# Design review: a minibinder for a CRISPR locus-related DNA-binding protein

The target is a CRISPR locus-related DNA-binding protein from a Candidatus Bathyarchaeota archaeon.

Target sequence: MVNRAIILTLGFDEKFAIRALMRAAPLKDDEIVVIIPAIKDERCKKAMDSLKSFCDISGGAMFDVKEVPITEPEIAIATIYRTFSQKLKNGKRLYLNLSGGMRALILETLAAALAVARHIPDIKVEVELENFGGIAEFILSYFMLSPPGSLDLSILTCIKELEAICKHATLDAITSKTRIPRSTVYRRLLDLVEKGYVKLERQGKRVVYSLTDLGRMWA

Starting binder sequence: NLIEEFRKEFDALPPEEKLSYAKIQYEARDRVFESFEERGPTEKARKFAKEYKELATELYEEAKKQ

Predicted structure:
């Protein structure tokens, strides 16, 4: 079983983190990493103590606390990035829950996660809504927010144009319209699917590509 | 007591949010028990897992009636 590092941002209310742990259902070899602001506030201390007490009841898992200077974002982001890099080097998969904590802490943690994700397979992220109406779940690779290169943008635009005239965006259609070599179009489409900008669907013997809402953002 | 805190949190929600809250807890109930058993169960951990499972079921049934 693959070992996880379960990352929790914590502020003044530990119940989001506790619910996240219950959903994550940590196993013996999982690690729990709690990121907290380096501030002197009794509410933060009480929340951390409560979370640790809950983890002690459940047994087994390594519990680790990382304090970061949240008003110094370059230091905070770099510290969190190094923490994530160390866990990945040790063979852990990252599972992030960004439901709790001060907004600055959440933003800094997300920034570090996006930086790490540039070189690492999908990182699962979970956020529980404050109104308890649900849980937002995504894989960070869906949100590779860097602008596509000109080649990828041409392909996305082509798919958009084909969809606008109700034509199927097949590999042949995209290749013909863009005049990009077929093997290049295929490789770029695979990457665009992995990034969550394009989805494919088999329709009989052919594969049809379409834009996701994220892909439309660039097209 | 964490079980009592979850009950209070549920009770304070408006009706439309109660069902969503309870469903999330209900769907996790068996996984919580399995996690505690795998991670080296203690009497305290078993007691909590049992109480949580009972609470989650109770909240879900209560929310469905509304």
């Amino acid at each position: 079983m693959v070992n996880r590092a379960i990352i929790l941002t914590l502020g003044f209310d530990e119940k989001f983190a506790i619910r996240a742990l219950m959903r994550a259902a940590p196993l013996k070899d999982d690690e729990i990493v709690v990121i907290i602001p380096a501030i002197k506030d009794e509410r933060c201390k009480k929340a951390m103590d409560s979370l640790k007490s809950f983890c002690d009841i459940s047994g087994g898992a390594m519990f680790d606390v990382k304090e970061v200077p949240i008003t110094e974002p370059e230091i905070a982001i770099a510290t969190i990035y190094r923490t994530f890099s160390q866990k990945l080097k040790n063979g852990k998969r990252l599972y992030l829950n960004l439901s709790g904590g001060m907004r600055a802490l959440i933003l800094e943690t997300l920034a570090a996660a996006l930086a790490v994700a540039r070189h690492i397979p999908d990182i699962k992220v979970e956020v529980e809504l404050e109104n308890f109406g649900g849980i937002a779940e995504f894989i960070l690779s869906y949100f590779m927010l860097s602008p596509p290169g000109s080649l990828d943008l041409s392909i996305l635009t082509c798919i958009k144009e084909l969809e606008a005239i109700c034509k199927h965006a097949t590999l042949d259609a995209i290749t013909s319209k863009t005049r990009i070599p077929r093997s290049t179009v295929y490789r770029r489409l695979l990457d665009l699917v992995e990034k969550g900008y394009v989805k494919l669907e088999r329709q009989g013997k052919r594969v049809v590509y379409s834009l996701t809402d994220l892909g439309r953002m660039w097209a | 007591n964490l079980i009592e805190e979850f009950r209070k949190e549920f009770d304070a929600l408006p009706p439309e949010e109660k069902l969503s809250y309870a469903k999330i807890q209900y769907e996790a109930r068996d996984r919580v028990f399995e996690s505690f058993e795998e991670r080296g169960p203690t009497e305290k951990a078993r007691k909590f897992a049992k109480e949580y499972k009972e609470l989650a079921t109770e909240l879900y049934e209560e929310a469905k009636k509304q």

All structures and binding effects described here come from computation rather than measurement.

## 1. S20Q/K44W

Candidate S20Q/K44W is predicted to be affinity-lowering relative to the starting design. Neither binder can be placed reliably on the target, so contacts cannot explain the effect of these replacements in helices 2 and 3.

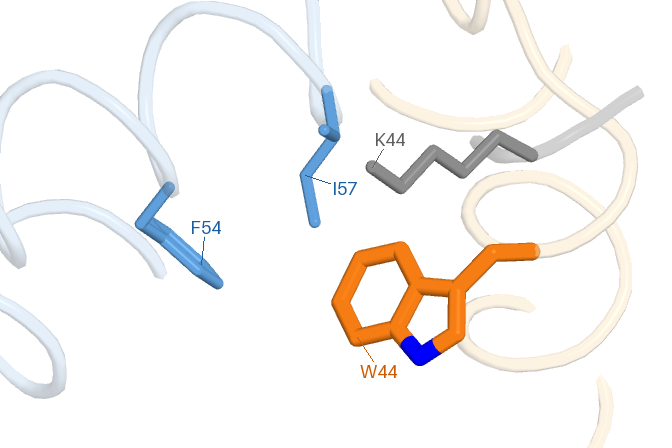
Binder replacement K44W beside target F54 and I57, with the old side chain gray, the new one orange and target residues blue. The close-ups each come from a single predicted structure, whose polar contacts are dashed; the description keeps to bonds found in a majority of the models.

## 2. F6Y/E17F/E38K

The F6Y/E17F/E38K candidate is modelled as about as good a binder as the starting design. Adding a hydroxyl in helix 1 and replacing two acidic residues in helix 2 leaves the binding mode unresolved, and none is kept.

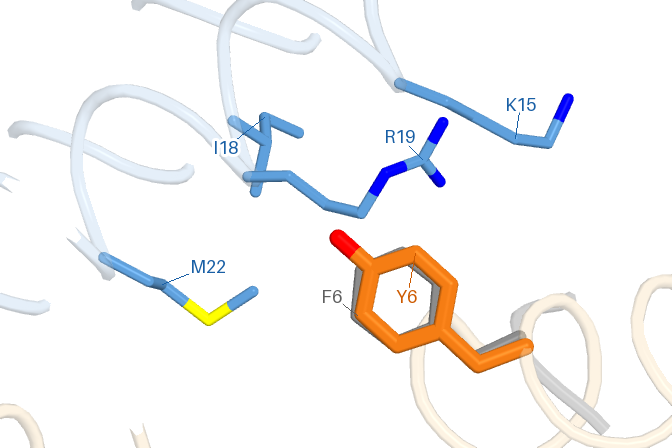
Binder replacement F6Y with target K15, I18, R19 and M22.

## 3. S20R

S20R appears to impair predicted binding. It puts a long, positive side chain in helix 2, but there is no dependable structure to show why that hurts. The starting design stays.

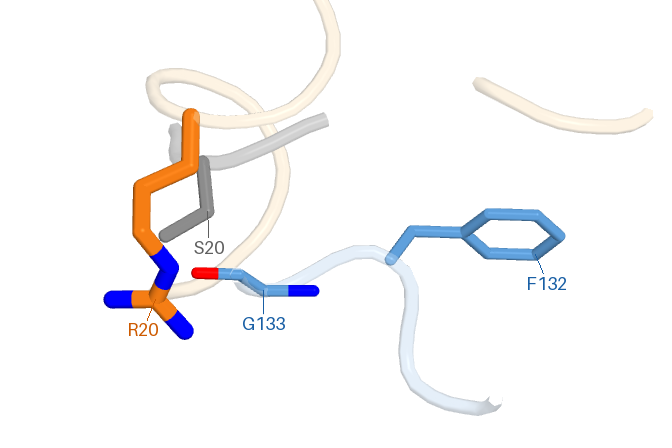
Binder replacement S20R beside target F132 and G133.

## 4. T42S/A45G

With T42S/A45G, computed binding improves greatly, and the binder now has a well-defined placement. Its S42, in the loop before helix 3, hydrogen-bonds to the backbone of target I57, including through its own backbone. G45, in helix 3, only grazes that residue.

Each replacement removes a methyl group, which may let the loop approach the target helix, though their contributions cannot be separated. Both are carried forward.

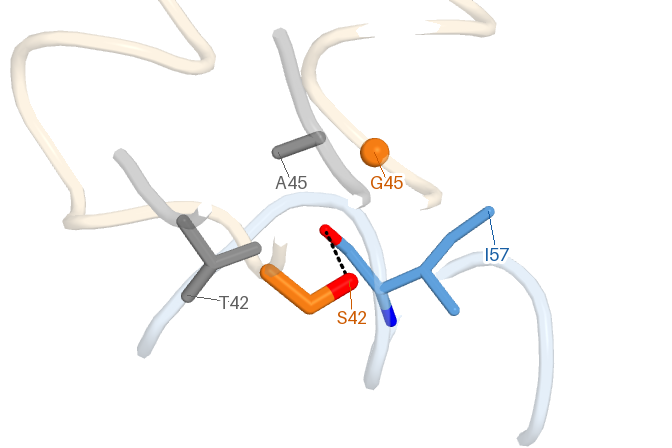
Binder replacements T42S/A45G around target I57.

## 5. F48Y

Predicted binding under F48Y is severely impaired. Binder F48, in helix 3, rests against target M22 and F54, whereas the tyrosine candidate has no reliable placement. This nonpolar patch probably accommodates a hydroxyl poorly, and F48 stays.

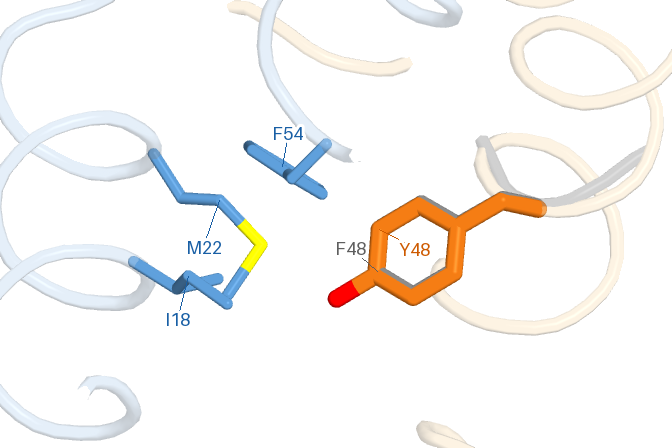
Binder replacement F48Y, overlaid on the earlier design's pose, with target I18, M22 and F54.

## 6. F36I/E38Y/S42R

Candidate F36I/E38Y/S42R is predicted to be strongly affinity-lowering and is dropped. In the best design so far, helix 2 sets F36 against target F54 and S58, while E38 lies along target L27 and K28 and hydrogen-bonds to the latter's backbone. Replacing both, along with the serine that bonds to target I57, leaves the complex undefined. Any of the three could be responsible.

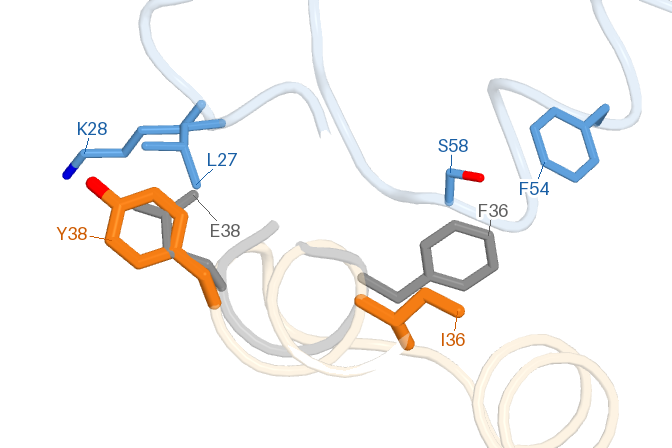
Binder replacements F36I/E38Y with target L27, K28, F54 and S58.

## 7. I24V/F36A

The I24V/F36A candidate is modelled as a far worse binder than the best design so far. Both replacements shorten helix 2 side chains: I24 meets target R23, G134 and I135, and F36 meets target F54 and S58. Lost nonpolar surface may explain why no clear binding mode remains. Neither is kept.

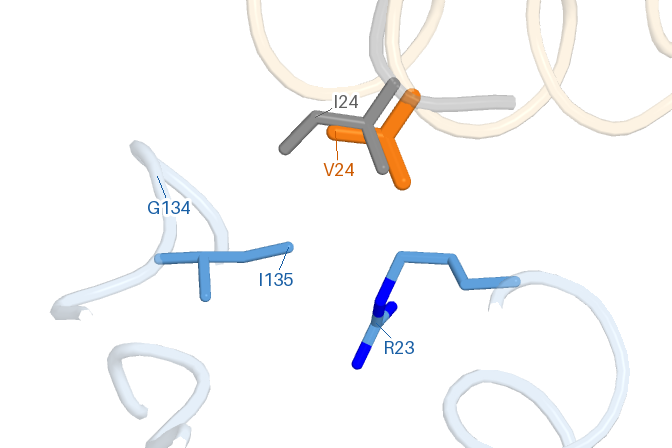
Binder replacement I24V with target R23, G134 and I135.

## 8. E17H

E17H appears to improve predicted binding and is carried forward. Binder E17, early in helix 2, contacts only target G133. Histidine keeps that contact, reaches target N131 and hydrogen-bonds to its backbone. Unlike a charged glutamate, histidine can donate a hydrogen bond, which may suit this target loop. Farther along the helix, binder A28 gains contact with target R23.

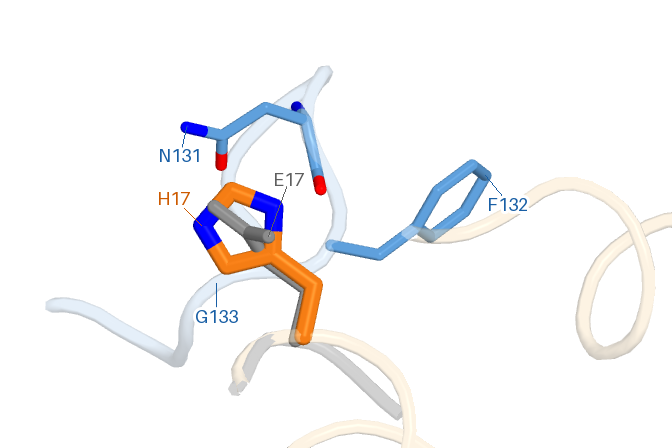
Binder replacement E17H beside target N131, F132 and G133.

## 9. F6K/F36V

With F6K/F36V, computed binding worsens sharply, and the placement becomes uncertain. Binder F6, in helix 1, lies against target K15, R19 and M22, so lysine would trade aromatic packing for a positive charge near two others. Valine also removes the binder ring facing target F54. Either could be costly, and both are discarded.

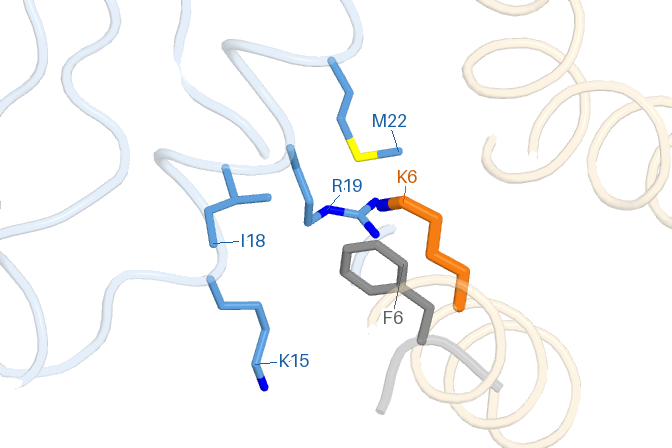
Binder replacement F6K with target K15, I18, R19 and M22.

## 10. E5D

Predicted binding under E5D is roughly preserved. In helix 1, the shorter aspartate still touches target K15 but loses glutamate's salt bridge to it. The contact between binder A28 and target R23 also goes, suggesting that neither interaction is decisive. With no clear gain, E5 stays.

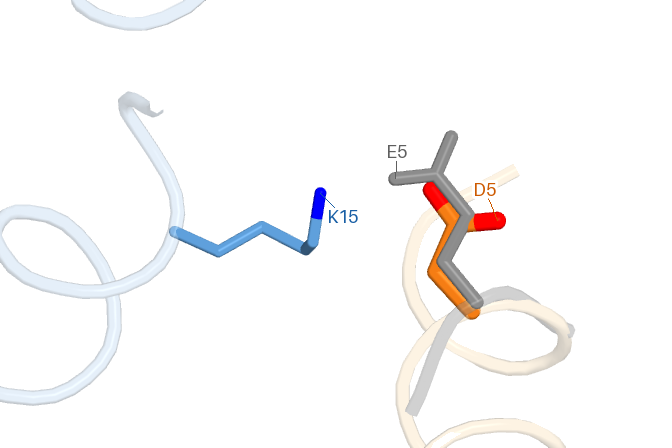
Binder replacement E5D beside target K15.

## 11. H17T/G45I

Candidate H17T/G45I is predicted to be strongly affinity-lowering and is set aside. Threonine only brushes target N131 and G133, losing histidine's hydrogen bond, and binder S20 loses its bond to the same loop. Isoleucine presses against target F54, I57 and S58, where glycine made little contact.

Elsewhere, binder F36 and P41 gain contacts while L2 and S35 lose some. Bulk at position 45 may be shifting the whole binder, although that replacement is not tested alone.

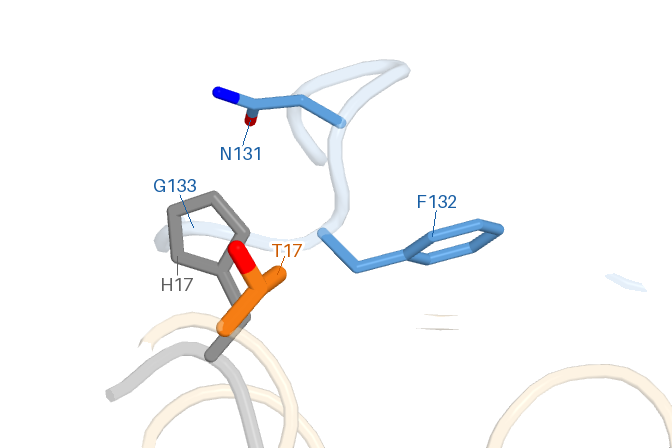
Binder replacement H17T beside target N131, F132 and G133.

## 12. F36L

The F36L candidate is modelled as a far worse binder than the best design so far. Leucine still meets target S58 but no longer reaches F54. Binder R39 also loses its hold on target G59 and G60, gaining a hydrogen bond to the target S58 backbone. Hydrophobicity alone seems insufficient here: the ring's reach and shape probably matter, and F36 stays.

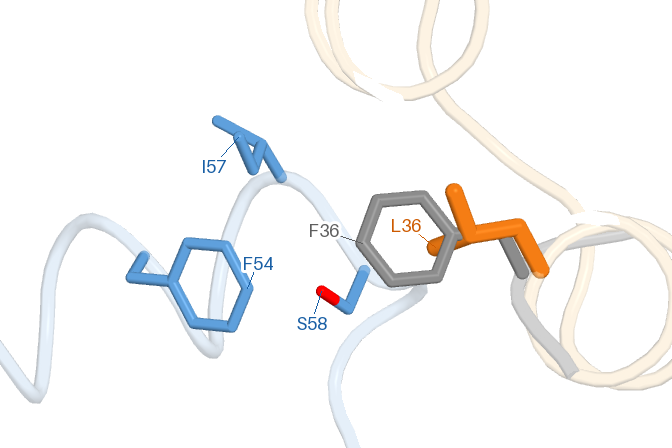
Binder replacement F36L with target F54, I57 and S58.

## 13. H17I/S20N

H17I/S20N appears to have little effect on predicted binding and is not adopted. Isoleucine gives up the hydrogen bond to target N131 and lies against target F132 and G133. Asparagine, like serine, touches target G133 and bonds to its backbone. Histidine's bond thus seems replaceable, perhaps offset by nonpolar contact or by the asparagine.

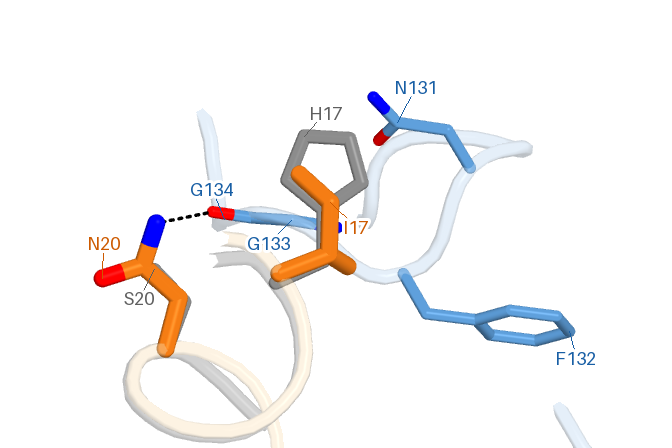
Binder replacements H17I/S20N along target N131, F132, G133 and G134.

## 14. E38Y

With E38Y, computed binding worsens greatly. Binder E38 rests on target L27 in the best design so far, and the tyrosine candidate cannot be placed with confidence. Ring bulk or lost negative charge near target K28 could be the cause, but the contacts do not settle it. E38 stays.

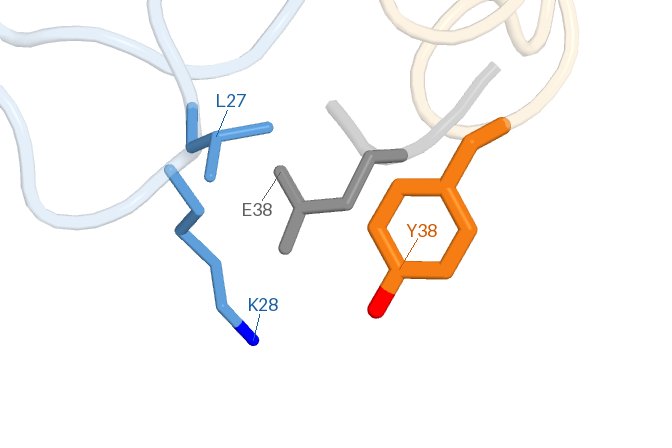
Binder replacement E38Y beside target L27 and K28.

## 15. A28Y/F36L/S42M

Predicted binding under A28Y/F36L/S42M is severely impaired, and none is kept. Tyrosine retains alanine's contact with target R23, but leucine again misses target F54. Methionine only skims target D56 and I57, without serine's hydrogen bonds. Binder H17, E38 and R39 also lose interactions. Because F36L is very damaging alone, the cost of the other two is unclear.

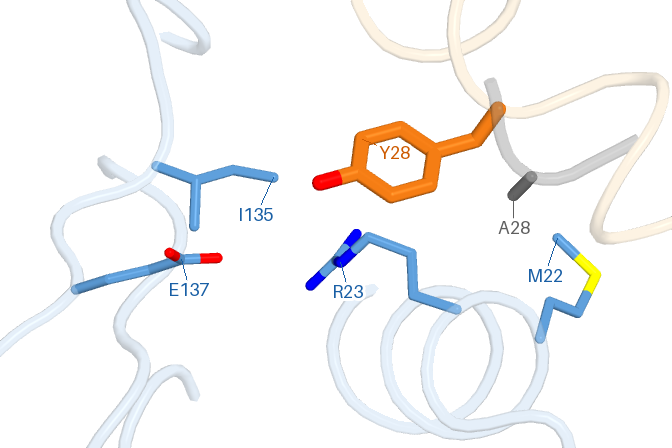
Binder replacement A28Y with target M22, R23, I135 and E137.

## 16. A28Q/S35M

Candidate A28Q/S35M is predicted to be strongly affinity-lowering and is dropped. In helix 2, glutamine still meets target R23. Methionine contacts target A25 and P26 but lacks serine's hydrogen bond to the P26 backbone.

Binder R31 and F36 gain contacts, E5 and E38 lose packing, and R39 exchanges one interaction for another. The missing hydroxyl or the added bulk at either position may unsettle the fit.

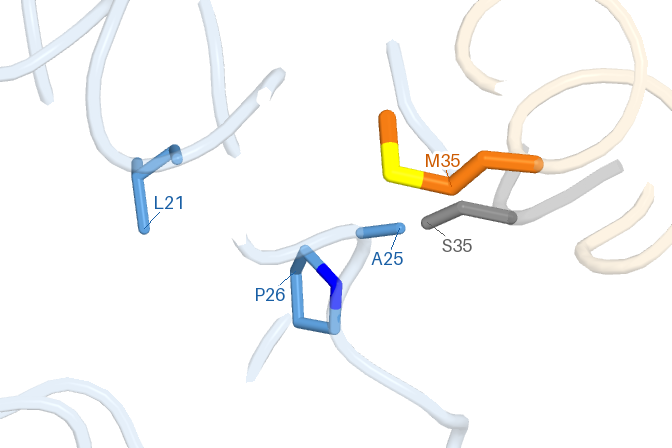
Binder replacement S35M with target L21, A25 and P26.

## 17. S20N/P41A/Y52F

The S20N/P41A/Y52F candidate is modelled as a better binder than the best design so far, and all three replacements are carried forward. Their partners are unchanged: N20 bonds to target G133, loop residue A41 meets target S58, and F52 in helix 3 meets target M22.

The contacts therefore do not explain the gain. A less constrained loop or a less polar ring beside methionine could help, but neither is isolated.

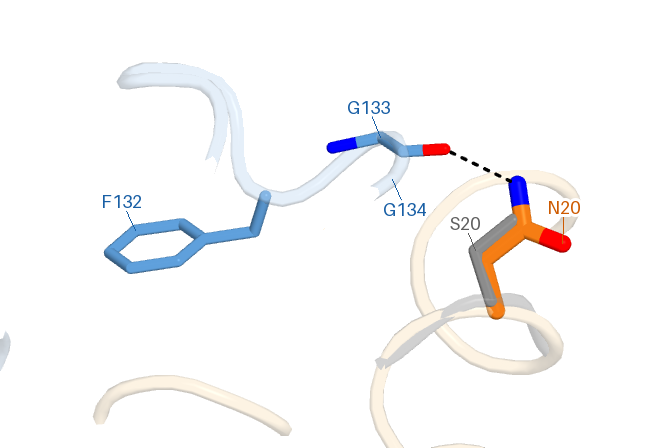
Binder replacement S20N beside target F132, G133 and G134.

## 18. N20R/F33Y/E38A

N20R/F33Y/E38A appears to impair predicted binding and is not adopted. Arginine keeps the hydrogen bond to target G133 but loses the packing there. Alanine hardly reaches target L27 and K28 and forfeits the bond to the K28 backbone. Binder position 33 has no consistent target contact before or after, while binder I24 and R39 lose packing against target R23 and G60, respectively. Positions 20 and 38 seem the likelier causes.

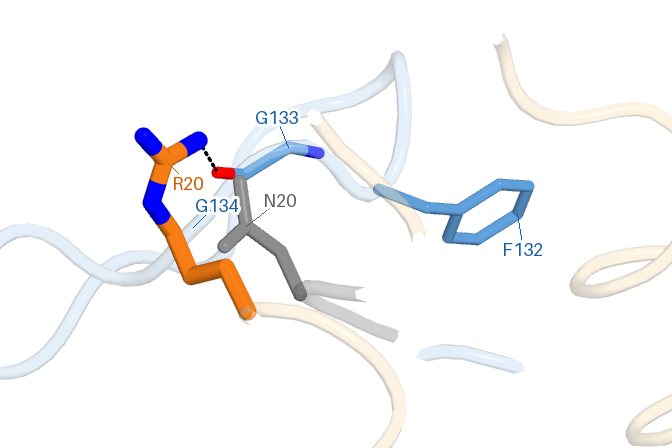
Binder replacement N20R beside target F132, G133 and G134.

## Final design and what the target wants

The overall best is candidate 17, which carries E17H/S20N/P41A/T42S/A45G/Y52F. It has a confidently modelled interface and is predicted to bind far better than the starting design.

Final binder sequence: NLIEEFRKEFDALPPEHKLNYAKIQYEARDRVFESFEERGASEKGRKFAKEFKELATELYEEAKKQ

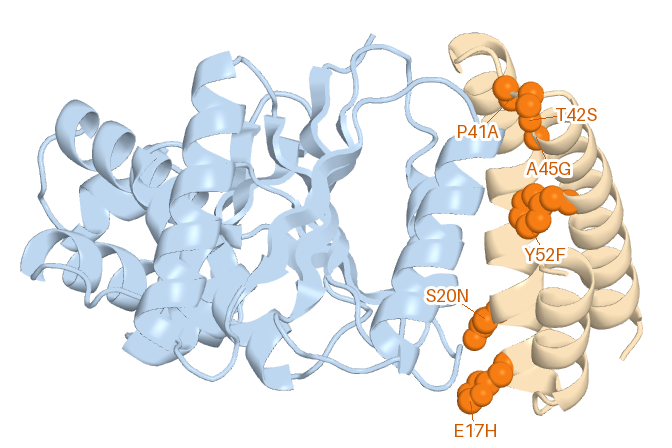
The final complex, with the target pale blue, the binder pale orange and side chains that differ from the start as orange spheres.

The predictions favor nonpolar rings around target M22 and F54. The clearest cases are binder F36 and F48, where even leucine and tyrosine, respectively, are very costly. Binder F6 and F52 share this patch and I24 packs nearby, though none is varied alone.

Around that core, they favor hydrogen bonds to the target's backbone: binder H17 and N20 to target N131 and G133, binder S35 and E38 to target P26 and K28, and binder S42 to target I57. Binder R39 spans the target's P26 and G60 loops but is never replaced. The largest gain comes with the small S42 and G45 together, while position 5 tolerates aspartate and position 17 tolerates isoleucine alongside N20.

The predictions argue against shrinking binder F36, adding a hydroxyl to F48, or placing tyrosine at 38 or arginine at 20. Lysine at 6 and larger side chains at 28, 35, 42 and 45 also look risky, though that evidence comes only from combined replacements.